# Reading a minibinder interface on a ribosomal protein acetyltransferase

The binder covers a stretch of β-strands and adjoining loops on the [ribosomal protein bS18]-alanine N-acetyltransferase from Bacillota. This surface mixes exposed aromatic and aliphatic side chains with acidic and basic ones.

Target sequence: MLLQDLDQVLQVERRAFTAPWSRAAFLGELVENKLARYVVAELDGRVVGYGGLWLILDEGHVTNIAVDPDYRGRKLGDKLLRTLMSLCAANGGRKMTLEVRVSNTVAQNLYRKYGFERVGLRKGYYTDNKEDAIIMWVDLPPMDRVTAGGELI

Starting 93-residue minibinder: NLNSKEEEKELSALAKLLVKMILKSKDKRRFYIQLLMLLRVYAVRIKNASPEKRKILKKSLAETIEIANKNFIKKFGNDIDDYIKDKVKKILA

Here is the predicted structure of the unmutated complex.
């Protein structure tokens, strides 16, 4: 993700979430936060999704995975997740974690497909409807054994 | 051993940075991510420390989590979740 992507990323953010991040929040992530890593999904030169994580020691903490609602059903969330997992492993990450709405069975199924497992619950986490979040973790194999969601050699 | 002393100095600085980021955070998601990251840093510091230093680090963690929870209540109106509390208990055990 580059600073020039920010306007399009903000459009995706506002369309994807009821409580979107501000421009200032994203700018802080890109310029000031050395732990942050962000990627975009592009179709025909347009940003249609983004993903991000924070890296600390051997852990990747997903900040978000967002796809423009008009571009859902094209496996963009799958590609973004795989890219973040590869990025995490390439930077020494051995584990990743994320949070997902209990009602978001599509995203939960995607995460389970890549080995994420439920480890806990954050009650009333989402501000809009006080929905609970499922906390999920995955163990990552070493980078030299796995490429972009591939099999172990 | 020199690498262990240098590593602890870096981890201590990183923990201080994470506390500053937590106290400035305006967003629940960032708050919890930064808090989980802080717990990972403390877990590594405690694992690497002598028995005497472990006691100091465990006390420091407990005090830091109390400060973070007071800050969370002020911003969001409720306690930090049980998942964090349970991880803290395991590190302090």
């Amino acid at each position: 993700m580059l600073l020039q992507d920010l306007d399009q990323v903000l459009q995706v953010e506002r369309r994807a979430f009821t409580a979107p991040w501000s421009r200032a929040a994203f700018l802080g992530e890109l310029v000031e936060n050395k732990l942050a890593r962000y990627v975009v999904a592009e179709l025909d030169g347009r940003v249609v999704g983004y993903g991000g994580l924070w890296l600390i020691l051997d852990e990747g903490h997903v900040t978000n995975i967002a796809v423009d609602p008009d571009y859902r059903g094209r496996k963009l969330g799958d590609k973004l997740l795989r890219t973040l997992m590869s990025l995490c492993a390439a930077n020494g990450g051995r584990k990743m974690t994320l949070e997902v709405r209990v009602s978001n069975t599509v995203a939960q199924n995607l995460y389970r497909k890549y080995g994420f497992e439920r480890v806990g619950l954050r009650k009333g986490y989402y501000t809009d409807n006080k929905e609970d979040a499922i906390i999920m973790w995955v163990d990552l194999p070493p980078m030299d054994r796995v490429t972009a969601g591939g099999e172990l050699i | 051993n020199l690498n262990s002393k240098e590593e602890e100095k870096e981890l201590s600085a990183l923990a201080k940075l994470l506390v500053k980021m937590i106290l400035k955070s305006k967003d629940k998601r960032r708050f919890y991510i930064q808090l989980l990251m802080l717990l990972r840093v403390y877990a590594v510091r405690i694992k690497n420390a002598s028995p005497e230093k472990r006691k100091i680090l465990k006390k420091s963690l407990a005090e830091t989590i109390e400060i973070a929870n007071k800050n969370f209540i002020k911003k969001f109106g409720n306690d930090i979740d049980d998942y964090i509390k349970d991880k803290v208990k395991k590190i302090l055990a």

The binder's helix 2 runs across target Trp54, Ile56, His61 and Tyr125. Helix 1 adds hydrophobic contacts, while helix 4 and a nearby loop reach target Arg122 and Trp137. Every structure and outcome here is computed, with no affinity measurement behind it. Each mutant is made from the current lead, the best design so far, and compared with it. Mutated positions always belong to the binder.

## 1. Asp81Glu and Tyr83Phe

It seems that Asp81Glu with Tyr83Phe is highly unfavorable to predicted binding. Loop residue Asp81 forms a salt bridge with target Arg122, which the longer glutamate loses. In helix 4, Tyr83 lies against target Val119 and Ile135 and hydrogen-bonds to Trp137. Phenylalanine, lacking the hydroxyl, moves to target Arg122 and Tyr125 as the binder shifts. Either loss could be responsible.

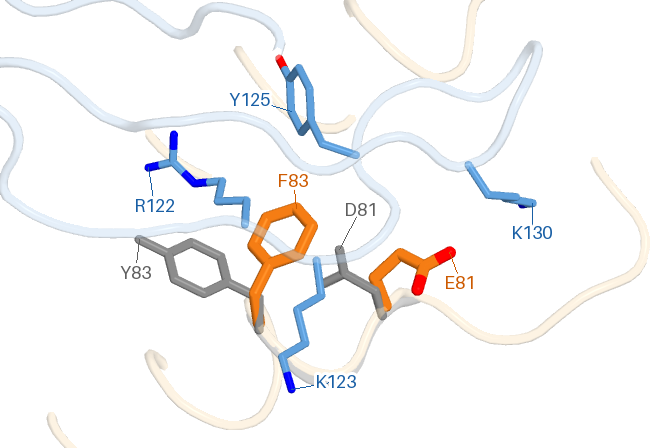
Asp81Glu and Tyr83Phe near target Arg122 and Tyr125, with the old binder laid onto the new pose, old side chains gray, new ones orange and target residues blue. Only one of the repeated predictions is pictured each time, with dashes for its possible hydrogen bonds; the discussion ignores those that don't recur across predictions.

## 2. Gln34Pro and Lys87Arg

Basically, Gln34Pro with Lys87Arg pushes predicted binding upward. In helix 2, proline rests on target Trp54 as glutamine did, offering the indole a nonpolar ring. In helix 4, Arg87 just reaches target Glu59 and Trp137, where lysine had no lasting contact. These small differences do not clearly explain the gain, especially as proline often strains helices. Both mutations enter the current lead.

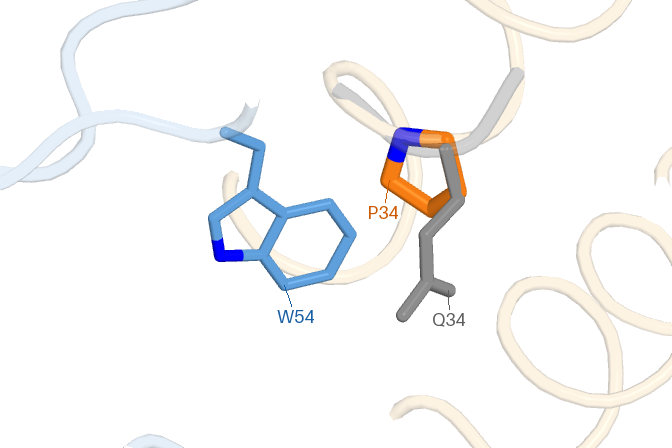
Gln34Pro beside target Trp54.

## 3. Leu18Met and Ile33Phe

Here's what Leu18Met with Ile33Phe does to this binder: it sharply lowers predicted affinity. Leu18 in helix 1 only grazes target Leu35 and Ile56, but Ile33 in helix 2 sits among target Trp54, His61 and Thr63. A phenyl ring may be too bulky there, though the mutant cannot be placed reliably enough to tell.

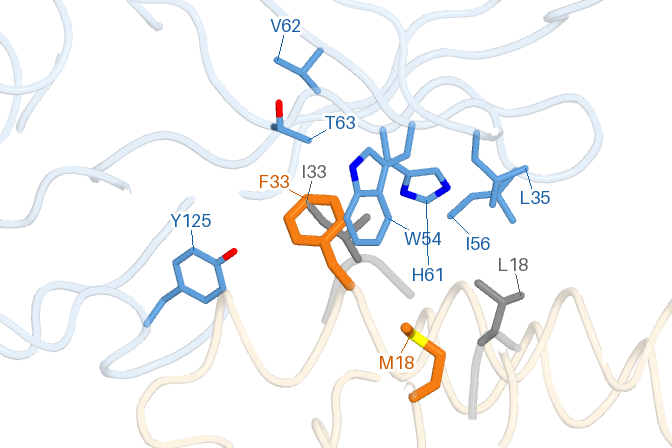
Leu18Met and Ile33Phe with target Leu35, Trp54, Ile56, His61 and Thr63.

## 4. Tyr32Asp and Asp81Glu

Tyr32Asp and Asp81Glu, placed in the current lead, seem highly unfavorable to modelled binding. Tyr32 in helix 2 lies against target Arg122 and Tyr125. Aspartate trades that packing for a salt bridge to Arg122, while Glu81 lets go of the same arginine and the binder moves. The new ion pair apparently cannot replace the ring and the original bridge.

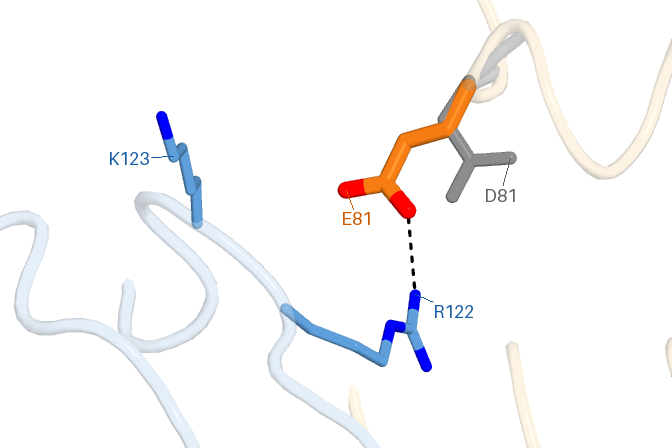
Asp81Glu near target Arg122 and Lys123, with the old binder laid onto the new pose.

## 5. Leu14Glu and Leu18Asn

Basically, Leu14Glu with Leu18Asn pushes predicted binding far downward. Both helix 1 leucines face target Ile56, Leu14 closely and Leu18 loosely. No dependable binding arrangement emerges for the mutant. Polar groups probably pay to shed water here and find no partner on the hydrophobic patch.

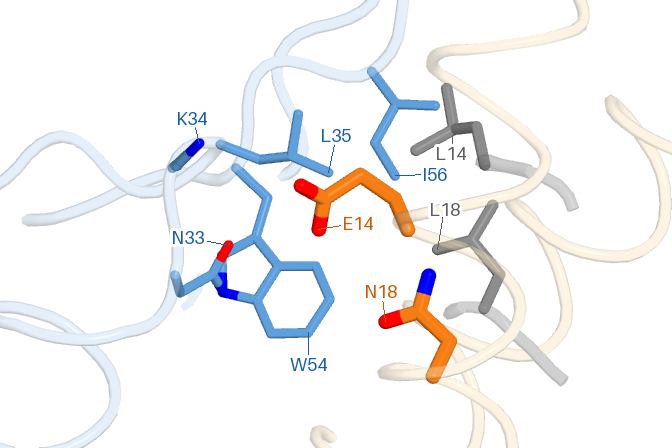
Leu14Glu and Leu18Asn with target Leu35, Trp54 and Ile56.

## 6. Asp27Thr and Arg29Gln

Here's what Asp27Thr with Arg29Gln does: it raises predicted affinity. Loop position 27 stays off the target with either residue. Early in helix 2, Gln29 keeps the arginine's hydrogen bond to the target Thr63 backbone, adds one to Trp21 and leans on Tyr125. The neutral amide may suit this aromatic corner, although an indirect contribution from Thr27 is possible. Both mutations are carried forward.

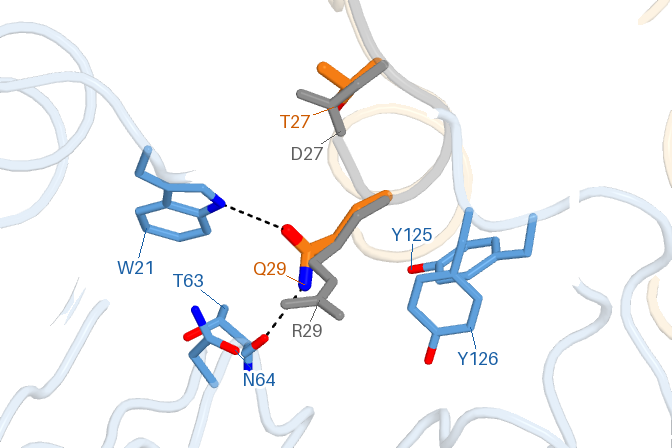
Asp27Thr and Arg29Gln with target Trp21, Thr63 and Tyr125.

## 7. Arg30Glu and Ile33Leu

It seems that Arg30Glu with Ile33Leu is unfavorable to predicted binding. Arg30 in helix 2 pairs with target Glu29, and reversing its charge breaks that salt bridge. Leu33 keeps target Trp54 and His61 but loses Thr63, and binder Pro34 leaves Trp54. Both charge and shape may contribute.

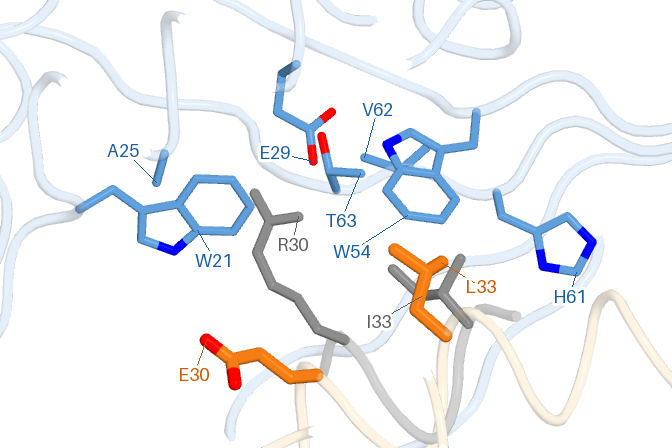
Arg30Glu and Ile33Leu with target Glu29, Trp54, His61 and Thr63.

## 8. Tyr32Trp and Arg87Glu

Basically, Tyr32Trp with Arg87Glu pushes computed binding downward. Tryptophan preserves the contacts with target Arg122 and Tyr125, but binder Gln29 comes off Tyr125 and Asp81 no longer nestles against Arg122. The larger ring may disturb its neighbors. Glu87, now matching target Glu59 in charge, gives up the arginine's light contacts.

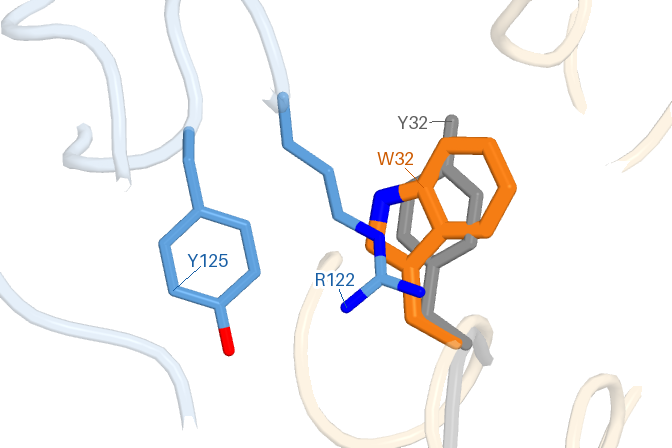
Tyr32Trp with target Arg122 and Tyr125.

## 9. Tyr32Arg and Arg40Met

Here's what Tyr32Arg with Arg40Met does to the current lead: it greatly lowers predicted affinity. The mutant's position on the target is uncertain, so we can only reason from the old contacts. Arginine at 32 would face the like charge of target Arg122. Further along helix 2, methionine cannot reproduce the salt bridge from Arg40 to target Asp58.

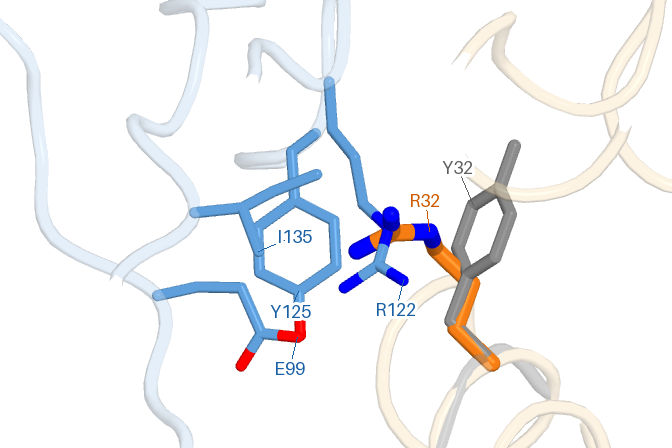
Tyr32Arg laid onto the earlier design's pose, with target Glu99, Arg122, Tyr125 and Ile135.

## 10. Met21Ile and Tyr32Glu

Met21Ile and Tyr32Glu together seem highly unfavorable to predicted binding. In helix 1, isoleucine retains the methionine's contact with target Trp54. Glu32 forms a salt bridge with target Arg122 but abandons Tyr125, as does binder Lys28. As with aspartate, complementary charge appears a poor substitute for the ring, though Ile21 may share the cost.

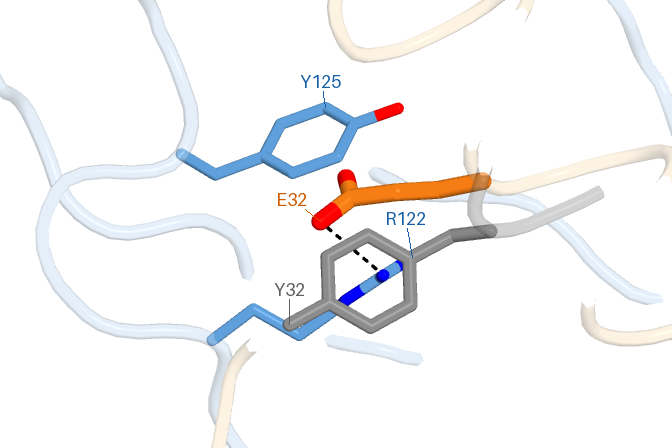
Tyr32Glu with target Arg122 and Tyr125.

## 11. Lys28Tyr and Gln29Asn

Basically, Lys28Tyr with Gln29Asn pushes modelled binding steeply downward. At the start of helix 2, Tyr28 still touches target Tyr125 but loses the lysine's hydrogen bond to the Gly124 backbone. Asparagine, one carbon shorter than glutamine, only brushes target Trp21, Thr63 and Tyr125. Hydrogen bonding to the target backbone probably needs long, flexible donors here.

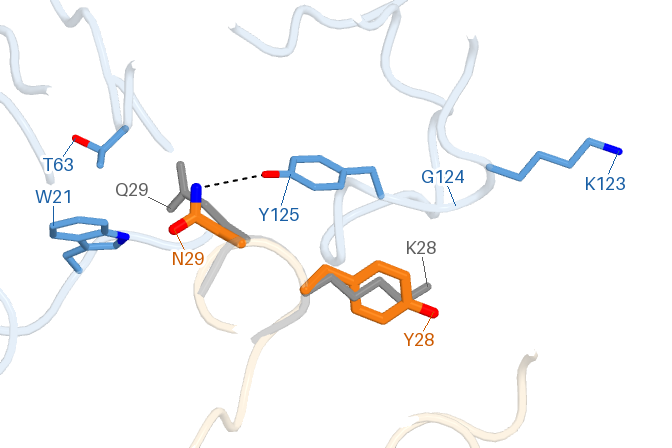
Lys28Tyr and Gln29Asn with target Trp21, Thr63, Gly124 and Tyr125.

## 12. Tyr32Phe and Asp81Ile

Here's what Tyr32Phe with Asp81Ile does: it markedly lowers expected affinity. Phe32 keeps target Tyr125 but loses Arg122, and the uncharged Ile81 cannot form the salt bridge. The binder settles differently, with helix 1 gaining contacts on target Leu35, Ile56 and Leu57. These apparently do not make up for releasing Arg122.

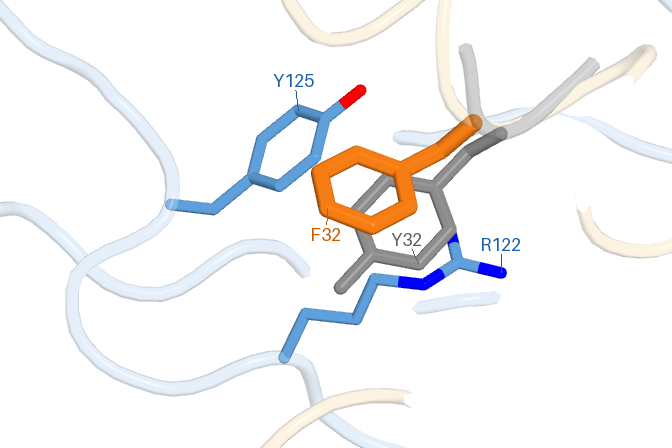
Tyr32Phe with target Arg122 and Tyr125.

## 13. Gln29Ile and Leu36Trp

It seems that Gln29Ile with Leu36Trp strongly disfavors binding in the prediction. Isoleucine cannot make the glutamine's side-chain hydrogen bonds, though its backbone bonds to target Tyr125. Midway along helix 2, Trp36 keeps the leucine's contacts with target His61 and Trp137 and hydrogen-bonds to Glu59. Yet binder Leu11, Val41 and Val44 leave target Ile56 and Leu57, suggesting that the large indole props the binder away.

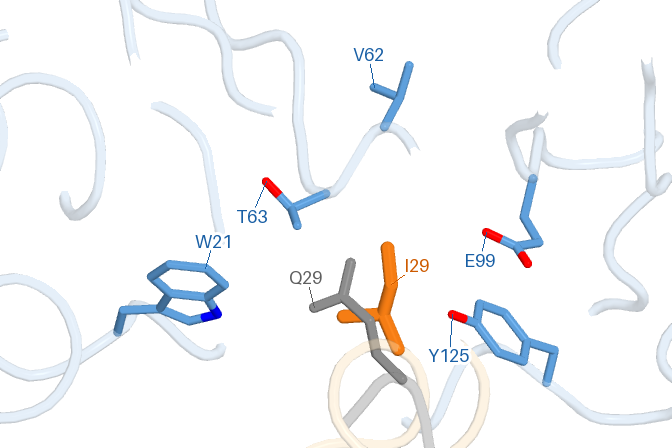
Gln29Ile with target Trp21, Thr63 and Tyr125.

## 14. Val41Phe and Val44Glu

Basically, Val41Phe with Val44Glu pushes predicted binding far downward. Late in helix 2, these valines cover target Ile56 and Leu57, respectively. Phe41 moves over to Leu57 and Glu44 makes no lasting contact, while binder Gln29 loses target Trp21 and Tyr125. Added bulk and charge probably fit this hydrophobic edge poorly.

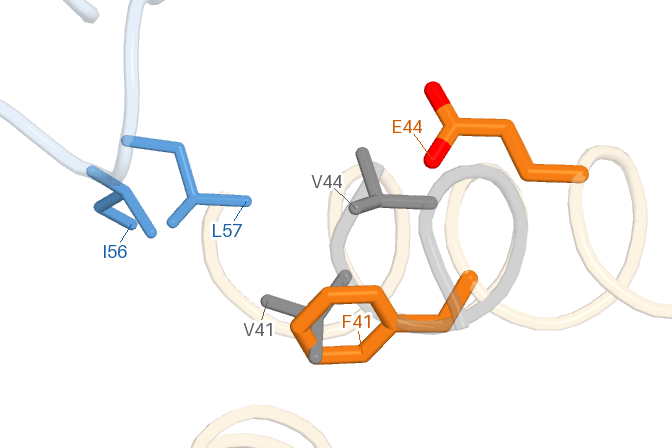
Val41Phe and Val44Glu with target Ile56 and Leu57.

## 15. Leu11Ala and Leu36Met

Here's what Leu11Ala with Leu36Met does: it leaves predicted affinity about unchanged. In helix 1, alanine no longer reaches target Leu57, while the flexible Met36 preserves the contacts with target His61 and Trp137. Binder Gln29 also loses its hydrogen bond to target Trp21. Neither lost contact appears essential, and the current lead stays.

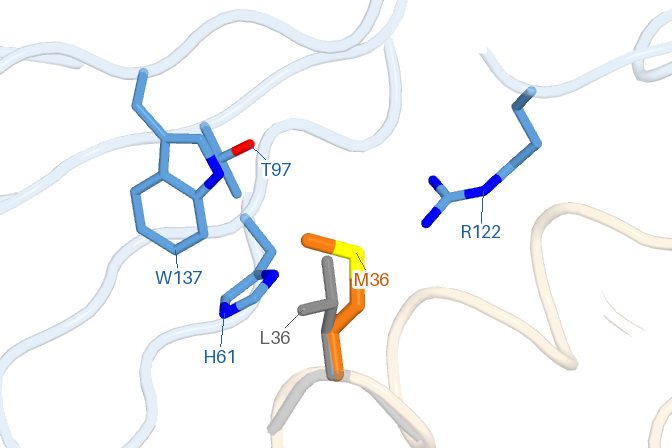
Leu36Met with target His61, Arg122 and Trp137.

## 16. Ile33Arg and Tyr83His

Ile33Arg and Tyr83His, in the current lead, seem highly unfavorable to computed binding. His83 retains the tyrosine's partners, including the hydrogen bond to target Trp137. Arg33 brings charge into a largely nonpolar site and loses target His61, while binder Lys28 and Gln29 lose their bonds to the target Gly124 and Thr63 backbones. This points toward Arg33 without isolating it.

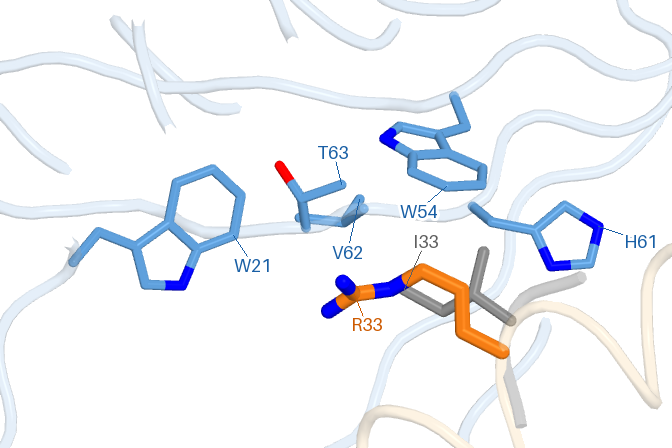
Ile33Arg with target Trp54, His61 and Thr63.

## 17. Lys28Arg and Arg40Gln

Basically, Lys28Arg with Arg40Gln pushes predicted binding downward. Arg28 keeps the contacts with target Gly124 and Tyr125 but brings its positive charge close to Lys130. Gln40 still lies against target Glu59 yet forfeits the salt bridge to Asp58. Poorer electrostatics at either site could explain the decline.

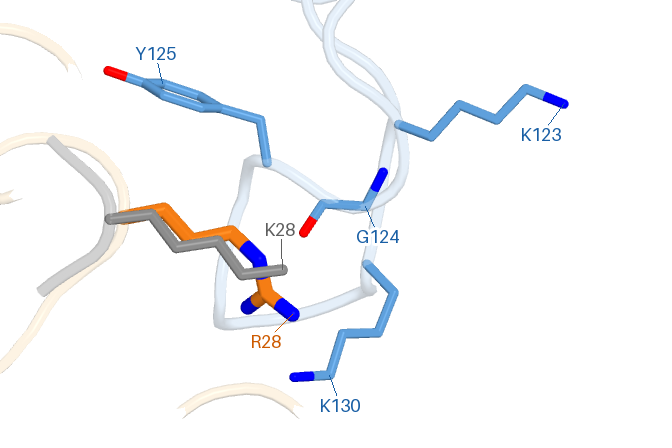
Lys28Arg with target Gly124, Tyr125 and Lys130.

## 18. Leu36Thr and Met37Ala

Here's what Leu36Thr with Met37Ala does to this binder: it raises predicted affinity. Thr36 keeps target His61 and Trp137, and its hydroxyl can supply the new hydrogen bond to Arg122. Its helix 2 neighbor Ala37 gives up target Trp54 and His61, retaining Ile56. Binder Leu18 and Met21 now settle against target Ile56 and Leu35, respectively, although Gln29 loses target Trp21 and Tyr125. Smaller side chains may let the helices seat more closely. Both mutations are kept.

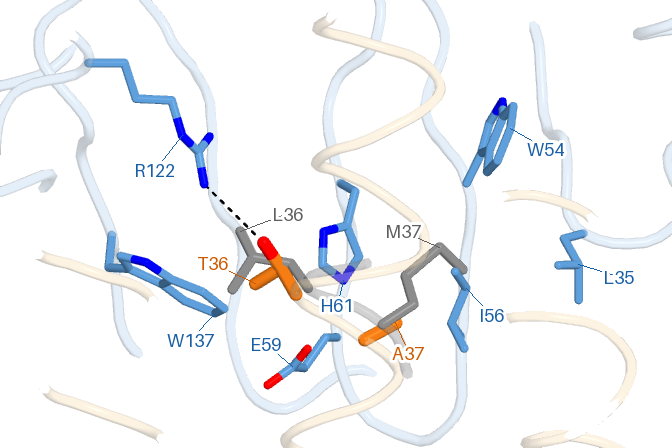
Leu36Thr and Met37Ala with target Trp54, Ile56, His61, Arg122 and Trp137.

## What this target asks of a binder

The best design carries Asp27Thr, Arg29Gln, Gln34Pro, Leu36Thr, Met37Ala and Lys87Arg. It is predicted to bind far better than the start, with a confidently modelled interface.

Final sequence: NLNSKEEEKELSALAKLLVKMILKSKTKQRFYIPLTALLRVYAVRIKNASPEKRKILKKSLAETIEIANKNFIKKFGNDIDDYIKDRVKKILA

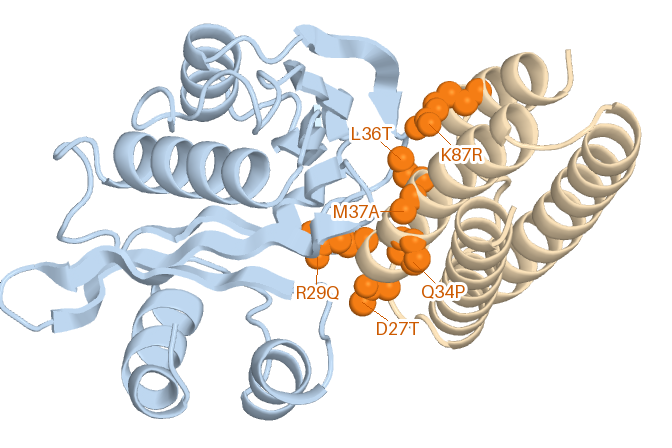
The final complex, with the target pale blue, the binder pale orange and the side chains that differ from the start as orange spheres.

Because the mutations come in pairs, preferences at single positions are inferences. Over target Leu35, Trp54, Ile56 and Leu57, the predictions favor moderately sized hydrophobic residues at binder positions 14, 18, 21 and 41, while position 11 tolerates alanine. At the center they favor Ile33 against target Trp54 and His61, followed by the compact Pro34, Thr36 and Ala37.

Around target Arg122 and Tyr125, they favor binder Tyr32 for packing and Asp81 for the salt bridge, with Tyr83 hydrogen-bonding to target Trp137 nearby. Binder Lys28 and Gln29 have the reach to bond to the target backbone, and binder Arg30 and Arg40 complement target Glu29 and Asp58.

The predictions argue against bulky aromatics at binder positions 33, 36 and 41, charged residues at 32 and 33, and polar groups over the hydrophobic patch. They also disfavor giving up the existing salt bridges, even when new contacts appear elsewhere.